Interviewer: The target is a START-like domain-containing protein from Bacteroidota: MKGSGRNERKVELEYQVNTSPGVLFKRLSTPSGLSEWFANDVNLAGNVFTFMWDGDSKKAELVDKKENKFVRFRWISDKNEAQHHFAFKVTRDELTGEVSLTVTEEINEEEDIDEVISLWNYQIGELKRLIGA

The starting nanobody, numbered sequentially along its chain, is: QVQLQESGGGLVEAGGSLRLSCLGSGLSSSTLVRGWFRQAPGKEREFVASIFTVDDSTNYADSVKGRFTISRDNAKNTVYLQMSSLKPEDTAVYYCAGRPPHIWAVWGQGTQVTVSS

Backbone model:
């Protein structure tokens, strides 16, 4: 982890998702799954995802994953935004069986936290409608 | 092709009012936030106001709260910035912008607002 010049602002959001970890994880970790809710289109070359919105795109490298547990991405940028990550984590409560999705995203100084939260709430809402949760 | 075009800028006296318009074309439903930024000569671009297209909730920079109002007309794909009680420090080029998730991706060319004392 490189600390020099690093922005430490981030959001961490937790959602209850009434589905199995496997069903949820497929929508978080594959091009076809992510294209159903996260972006208009998603392409994968090697470990680099290209997400497309409104005729523009943003690339992210898949840097770590564990099946049915988590996937971690790093945004690729031409600017000094290298090192910004976002991640999805799937957990199941051993006592209740409840499945939770945790979304973490590092954000820069210019991003409004409330807007970022609203955007994630909207997108996760679309995901939950997609999977019937 | 996604494009944003600002209009309504001009010269106005301090204390006056001005309404900026931003016509969007080619925007998809994934452009969830529309907003305004401004840049004065020699300064960094700064956020002014935004509107979330899903529920029309708004956000404002502290420097403009109570004086500026962002609104939109979905039928015309147009976002407005109503500016009141203008001050010389509001002088800047105003840019409208659109934000798909995770990126401010669409920018207009800008319109000049000059507030004379």
């Amino acid at each position: 982890m490189k600390g020099s010049g690093r922005n430490e602002r981030k959001v961490e959001l937790e959602y209850q998702v009434n589905t199995s970890p496997g069903v949820l994880f497929k929508r978080l970790s594959t091009p076809s799954g992510l294209s159903e809710w996260f972006a208009n289109d998603v392409n994968l070359a090697g470990n680099v995802f290209t997400f497309m919105w409104d005729g523009d795109s943003k690339k992210a490298e898949l840097v770590d994953k564990k099946e049915n547990k988590f996937v971690r991405f790093r945004w690729i940028s031409d600017k000094n935004e290298a090192q910004h990550h976002f991640a999805f984590k799937v957990t199941r409560d051993e006592l209740t069986g409840e499945v939770s999705l945790t979304v973490t995203e590092e954000i820069n100084e210019e991003e409004d936290i409330d807007e970022v939260i609203s955007l994630w709430n909207y997108q996760i809402g679309e995901l939950k409608r997609l999977i019937g949760a | 092709q996604v494009q944003l075009q600002e209009s309504g800028g001009g010269l106005v006296e301090a204390g006056g009012s001005l309404r900026l318009s931003c016509l969007g074309s080619g925007l998809s439903s994934s452009t969830l936030v529309r907003g305004w930024f401004r840049q004065a000569p020699g300064k960094e671009r700064e956020f002014v106001a935004s509107i979330f297209t899903v529920d029309d909730s708004t956000n404002y920079a502290d420097s403009v709260k109570g004086r500026f109002t962002i609104s939109r007309d979905n039928a015309k794909n147009t976002v407005y910035l109503q500016m009141s009680s203008l001050k010389p420090e509001d002088t800047a080029v105003y840019y409208c912008a659109g934000r798909p998730p995770h990126i401010w991706a669409v920018w207009g060319q800008g319109t000049q607002v000059t507030v004379s004392s």

Designer: Every structure and outcome here comes from computational prediction, not from measurement.

Interviewer: What does V33->K + P101->W do in the nanobody's CDR1 and CDR3?

Designer: It is predicted to be harmful. In the parent, V33 rests against target E115 and L119, and P101 against target Q123. The variant has no reliable pose, so its contacts cannot tell us which substitution is responsible.

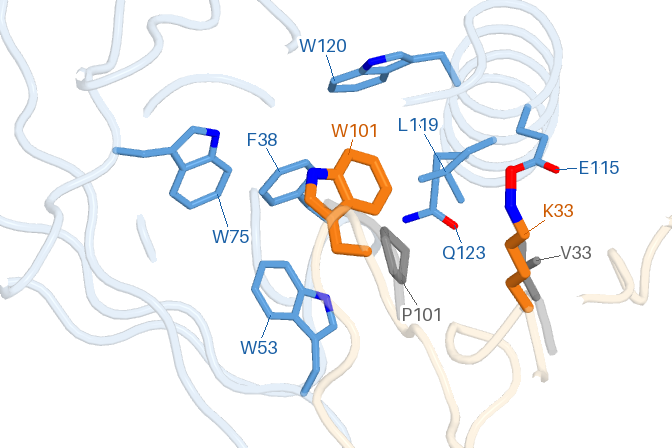
V33->K + P101->W near target E115, L119 and Q123, with old side chains gray, new ones orange and target residues blue. The close-ups each come from a single predicted structure, whose polar contacts are dashed; the description keeps to bonds found in a majority of the models.

Interviewer: And S30->K, in CDR1?

Designer: That is predicted to be harmless, with no clear gain, so the parent stays. Serine hydrogen-bonds to target N40 and D54. Lysine instead reaches the backbone of target W37 and lies against A39, N40 and W53, while binder A105 loses touch with target D56. The gains and losses may cancel.

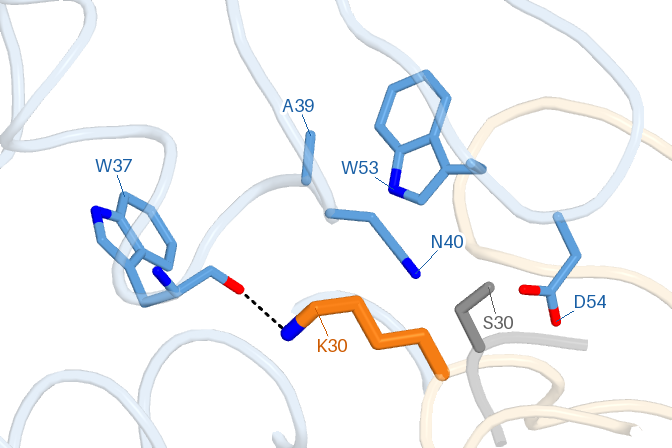
S30->K with target W37, A39, N40, W53 and D54.

Interviewer: How does V33->A + P100->G fare?

Designer: It is a poorer predicted binder. The parent's V33 touches target E115 and L119, and its CDR3 residue P100 touches target W53. The variant cannot be placed confidently. Lost nonpolar surface or a looser loop could be responsible.

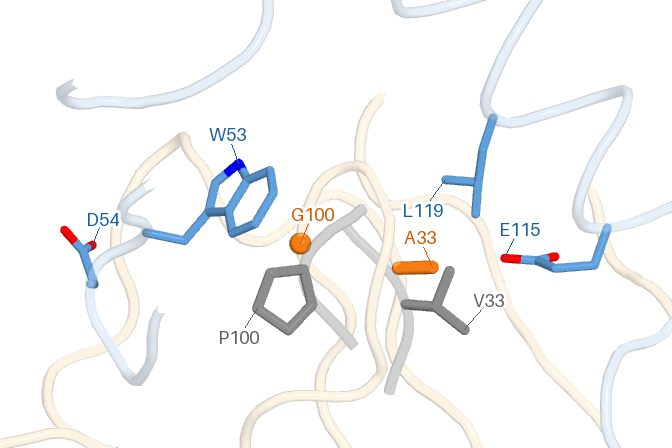
V33->A + P100->G with target W53, D54, E115 and L119.

Interviewer: What about P101->L alone?

Designer: The predicted effect is negative. Proline sits against target Q123, and with leucine no dependable pose emerges. Proline restricts the backbone, so I suspect it holds CDR3 in a useful shape.

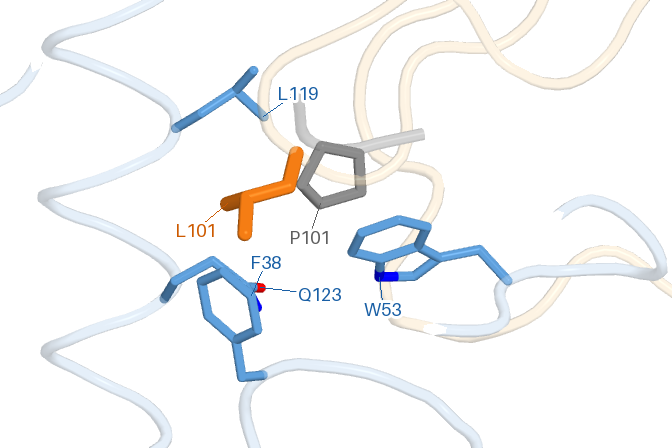
P101->L with target F38, W53, L119 and Q123.

Interviewer: What comes of S28->T + N59->H, in CDR1 and CDR2?

Designer: The pair is superior by the score and becomes the parent. Threonine keeps a hydrogen bond to target D54 and adds packing, though serine's backbone bond is lost. Histidine, like asparagine, touches and hydrogen-bonds to target D112. Somewhat larger polar groups may fit these aspartates better, but neither substitution can be credited alone.

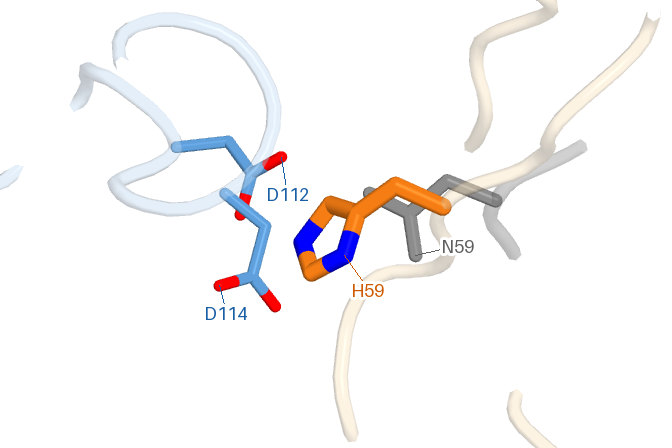
N59->H with target D112 and D114.

Interviewer: And V33->A + W104->N on that parent?

Designer: This is predicted to be harmful. Binder V33 contacts target E115 and L119, whereas W104 in CDR3 only grazes that glutamate. The variant's pose is uncertain. Alanine at 33 has now featured in two setbacks, but never alone, and the tryptophan might support the loop itself.

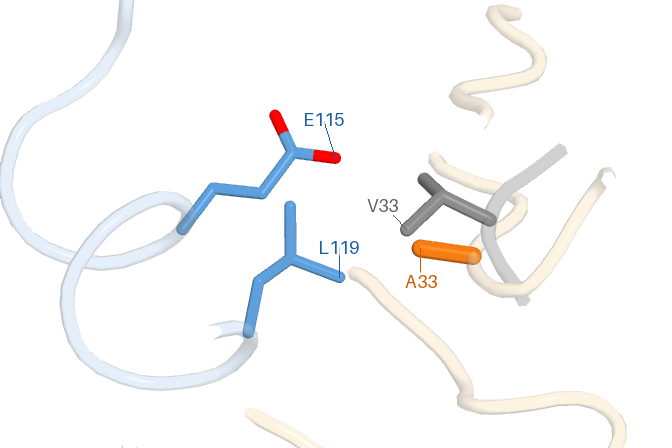
V33->A with target E115 and L119.

Interviewer: What happens with V33->W + S50->R?

Designer: It is a far poorer predicted binder. In the parent, V33 and the CDR2 residue S50 both meet target E115, the serine through a hydrogen bond. Arginine might seem suited to a glutamate, but two bulky side chains may crowd this target helix. Without a trustworthy pose, that remains a guess.

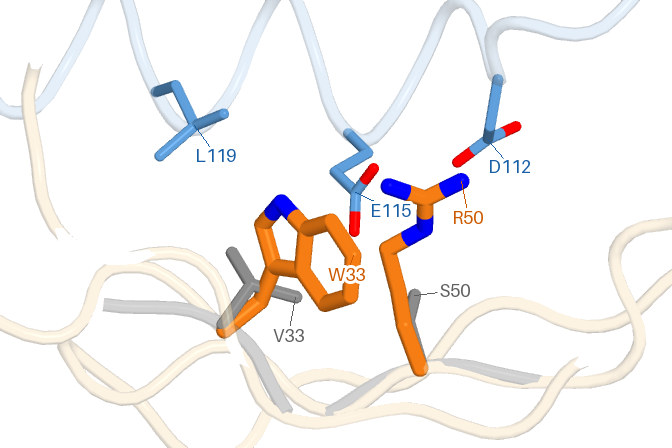
V33->W + S50->R laid onto the parent's pose, with target D112, E115 and L119.

Interviewer: How about S30->R + H102->R?

Designer: That is inferior by the score. H102, in CDR3, nestles among target F38, W53, W75 and W120. Arginine keeps those contacts and adds a salt bridge to target E105. Binder R30 keeps the bond to target N40 but trades D54 for the W37 backbone. Elsewhere, binder T28 gains a backbone bond to target D54, and binder H59 loses its bond to target D112. Burying a charge among aromatics may cost more than the bridge returns, though this round doesn't isolate that.

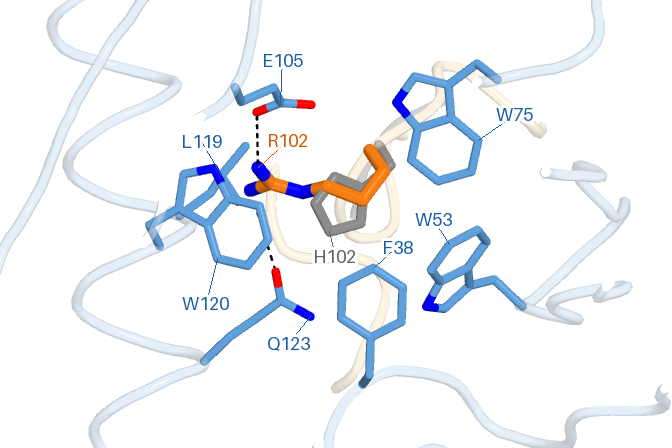
H102->R with target F38, W53, W75, E105 and W120.

Interviewer: What does the neighboring I103->F do?

Designer: It is predicted to be helpful, and is carried forward. Isoleucine only brushes target W53 and S57, while phenylalanine lies against W53, D56, S57 and K58. The broad ring probably covers surface that isoleucine leaves open. Binder S30 also gains contact with target W53, and framework residues F37 and R45 reach target E110, the arginine through a salt bridge.

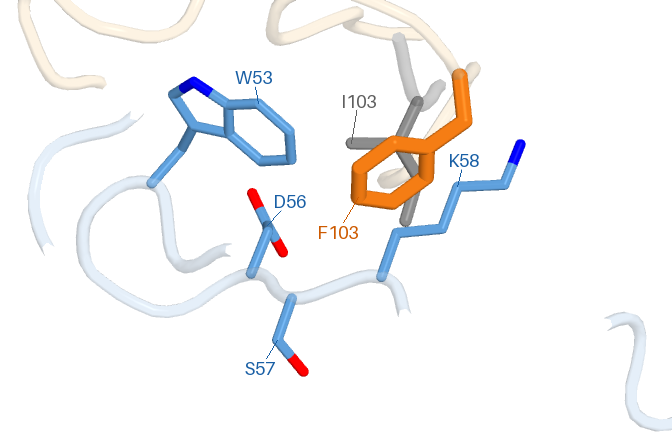
I103->F with target W53, D56, S57 and K58.

Interviewer: And P101->S?

Designer: Here the predicted effect is negative. Proline touches target W53 and Q123; serine keeps the first contact and hydrogen-bonds to the second. Binder H102 gains contact with target L119, but binder V33 loses it. The binder's S30 also leaves target W53, and its S50 loses the bond to target E115. As with leucine, losing proline's rigidity may unsettle the fit.

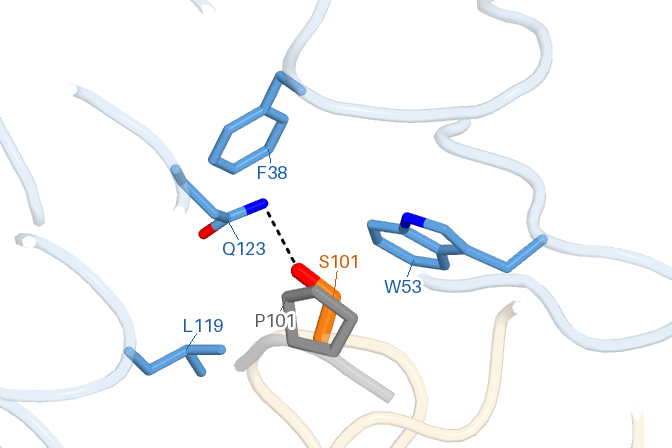
P101->S with target F38, W53, L119 and Q123.

Interviewer: What about the adjacent proline, with P100->Y?

Designer: That gives a better predicted binder and a new parent. Tyrosine preserves the contact with target W53 and extends to D56, touching it and forming a hydrogen bond, although binder F103 lets go of that aspartate. A ring tipped with a hydroxyl seems well matched to this aromatic and acidic patch.

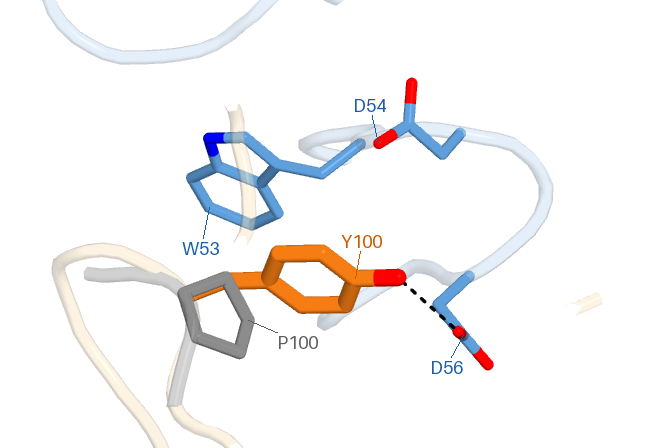
P100->Y with target W53, D54 and D56.

Interviewer: How does V54->Y + R99->F, in CDR2 and CDR3, turn out?

Designer: It is far inferior by the score. Tyrosine retains valine's contact with target Y122 and adds hydrogen bonds to S118 and the L119 backbone. Phenylalanine stays against target L119 but loses arginine's salt bridge to E111. Among other shifts, binder F52 leaves target Y122 and binder Y100 loses its bond to target D56. Removing a positive charge beside an acidic stretch is a plausible cause, but the tyrosine could contribute.

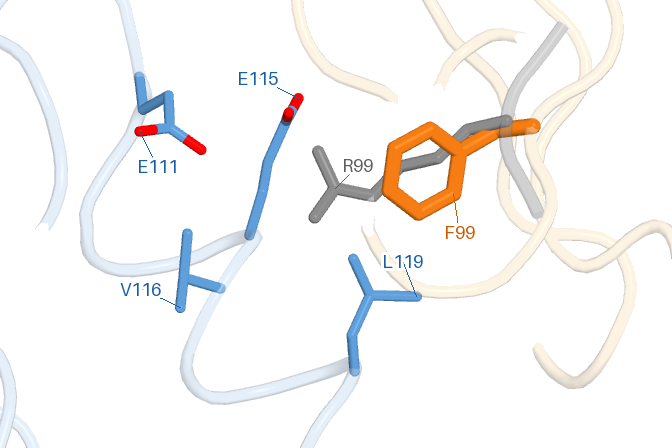
R99->F with target E111, E115, V116 and L119.

Interviewer: And P101->L + F103->N?

Designer: The predicted effect is strongly negative. Leucine touches target F38, L119 and Q123, while asparagine bonds to target D56 and touches K58. Neither keeps its predecessor's contact with target W53. Binder R99 gains a salt bridge to target E115, and binder H102 switches its hydrogen bond from target Q123 to E105. These apparently cannot make up for losing the proline and the aromatic ring.

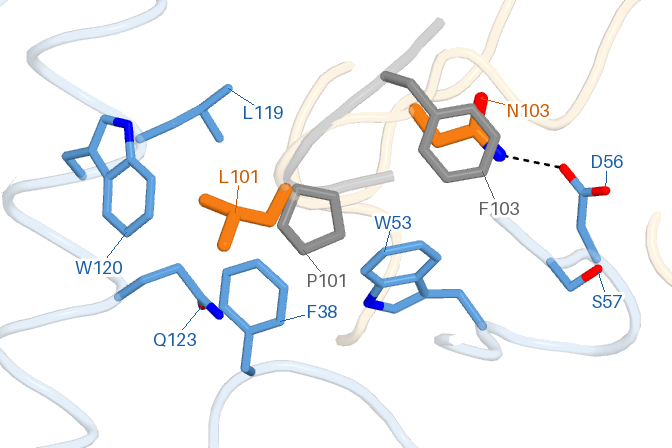
P101->L + F103->N with target F38, W53, D56, L119 and Q123.

Interviewer: What does T31->I + A105->S do, in CDR1 and CDR3?

Designer: Its predicted effect is positive, so both substitutions join the parent. Neither old residue has a steady target contact in the preceding parent, nor does the new isoleucine, but serine hydrogen-bonds to target D56. Binder Y100 moves its bond from target D56 to D54, binder F103 regains target D56, and binder V33 regains target E115. The serine offers the more visible explanation, though isoleucine could act indirectly.

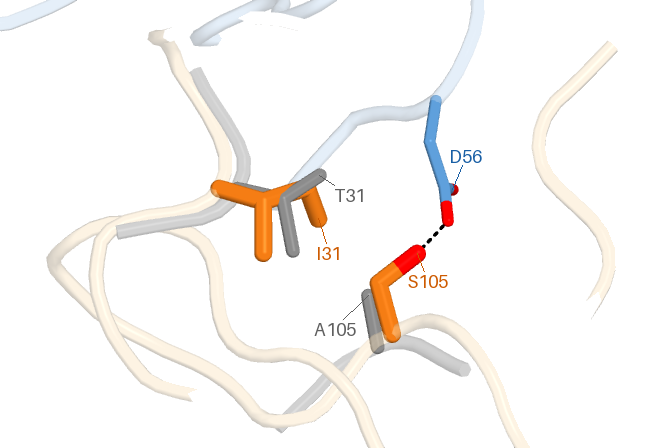
T31->I + A105->S with target D56.

Interviewer: How about S29->P, in CDR1?

Designer: It is predicted to be harmless but about level with the parent, which stays. Neither residue makes a lasting target contact, and the loop seems to tolerate the added stiffness.

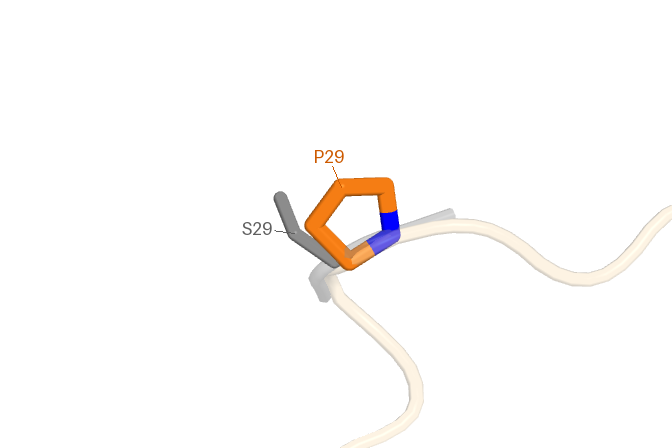
S29->P, with no target residue near enough to draw.

Interviewer: What happens with V54->E + F103->G?

Designer: It is predicted to be very harmful. Glutamate still touches target Y122, as valine does, but glycine gives up the ring's contacts with target W53, D56, S57 and K58. Binder Y100 also shifts from target D54 to D56. Losing the ring is the likelier cause, although an added negative charge may also suit this acidic site poorly.

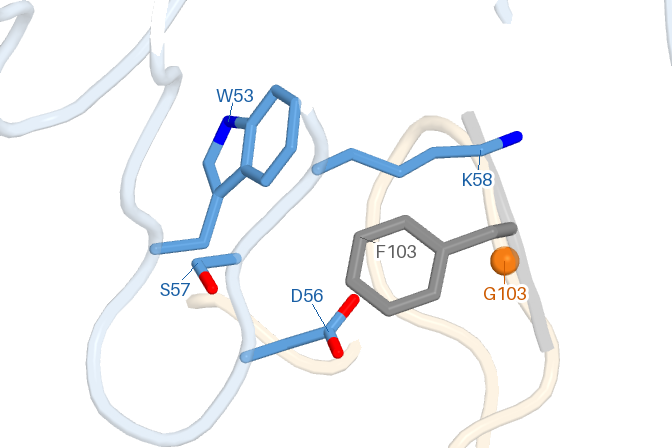
F103->G with target W53, D56, S57 and K58.

Interviewer: Which design is best overall?

Designer: The one carrying S28->T + T31->I + N59->H + P100->Y + I103->F + A105->S. It is a far better predicted binder than the starting nanobody, with a confidently modelled interface: QVQLQESGGGLVEAGGSLRLSCLGSGLTSSILVRGWFRQAPGKEREFVASIFTVDDSTHYADSVKGRFTISRDNAKNTVYLQMSSLKPEDTAVYYCAGRYPHFWSVWGQGTQVTVSS

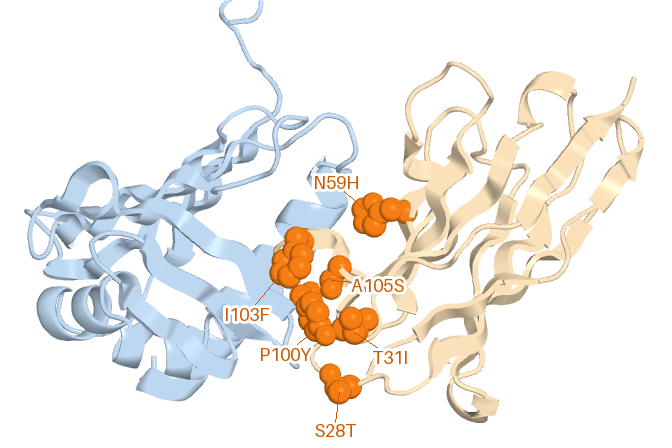
The whole final complex, with the target pale blue, the binder pale orange and side chains that differ from the start as orange spheres.

Interviewer: So what does this target want from a binder?

Designer: The predictions favor a CDR3 that gathers rings around target W53: tyrosine at 100, proline at 101, histidine at 102 within the target's aromatic cluster, and phenylalanine at 103. Single substitutions support the choices at 100, 101 and 103, while the rest of this advice leans on contacts and paired substitutions.

Around that core, they favor hydrogen-bond donors facing the target's acids: binder T28 at target D54, S105 at D56, H59 at D112 and S50 at E115. Binder R45 and R99 supply positive charges for target E110 and E111. Binder L32, V33, F52 and V54 give nonpolar cover to the target helix around L119 and Y122.

They disfavor replacing binder P101, stripping the ring from 103, removing the charge at 99, or crowding 33 and 50, and every pair that replaces V33 fares worse. An extra polar contact is not enough by itself, as the variants with serine at 101 and arginine at 102 suggest. The predicted gains come where new contacts leave the core's shape and packing largely intact.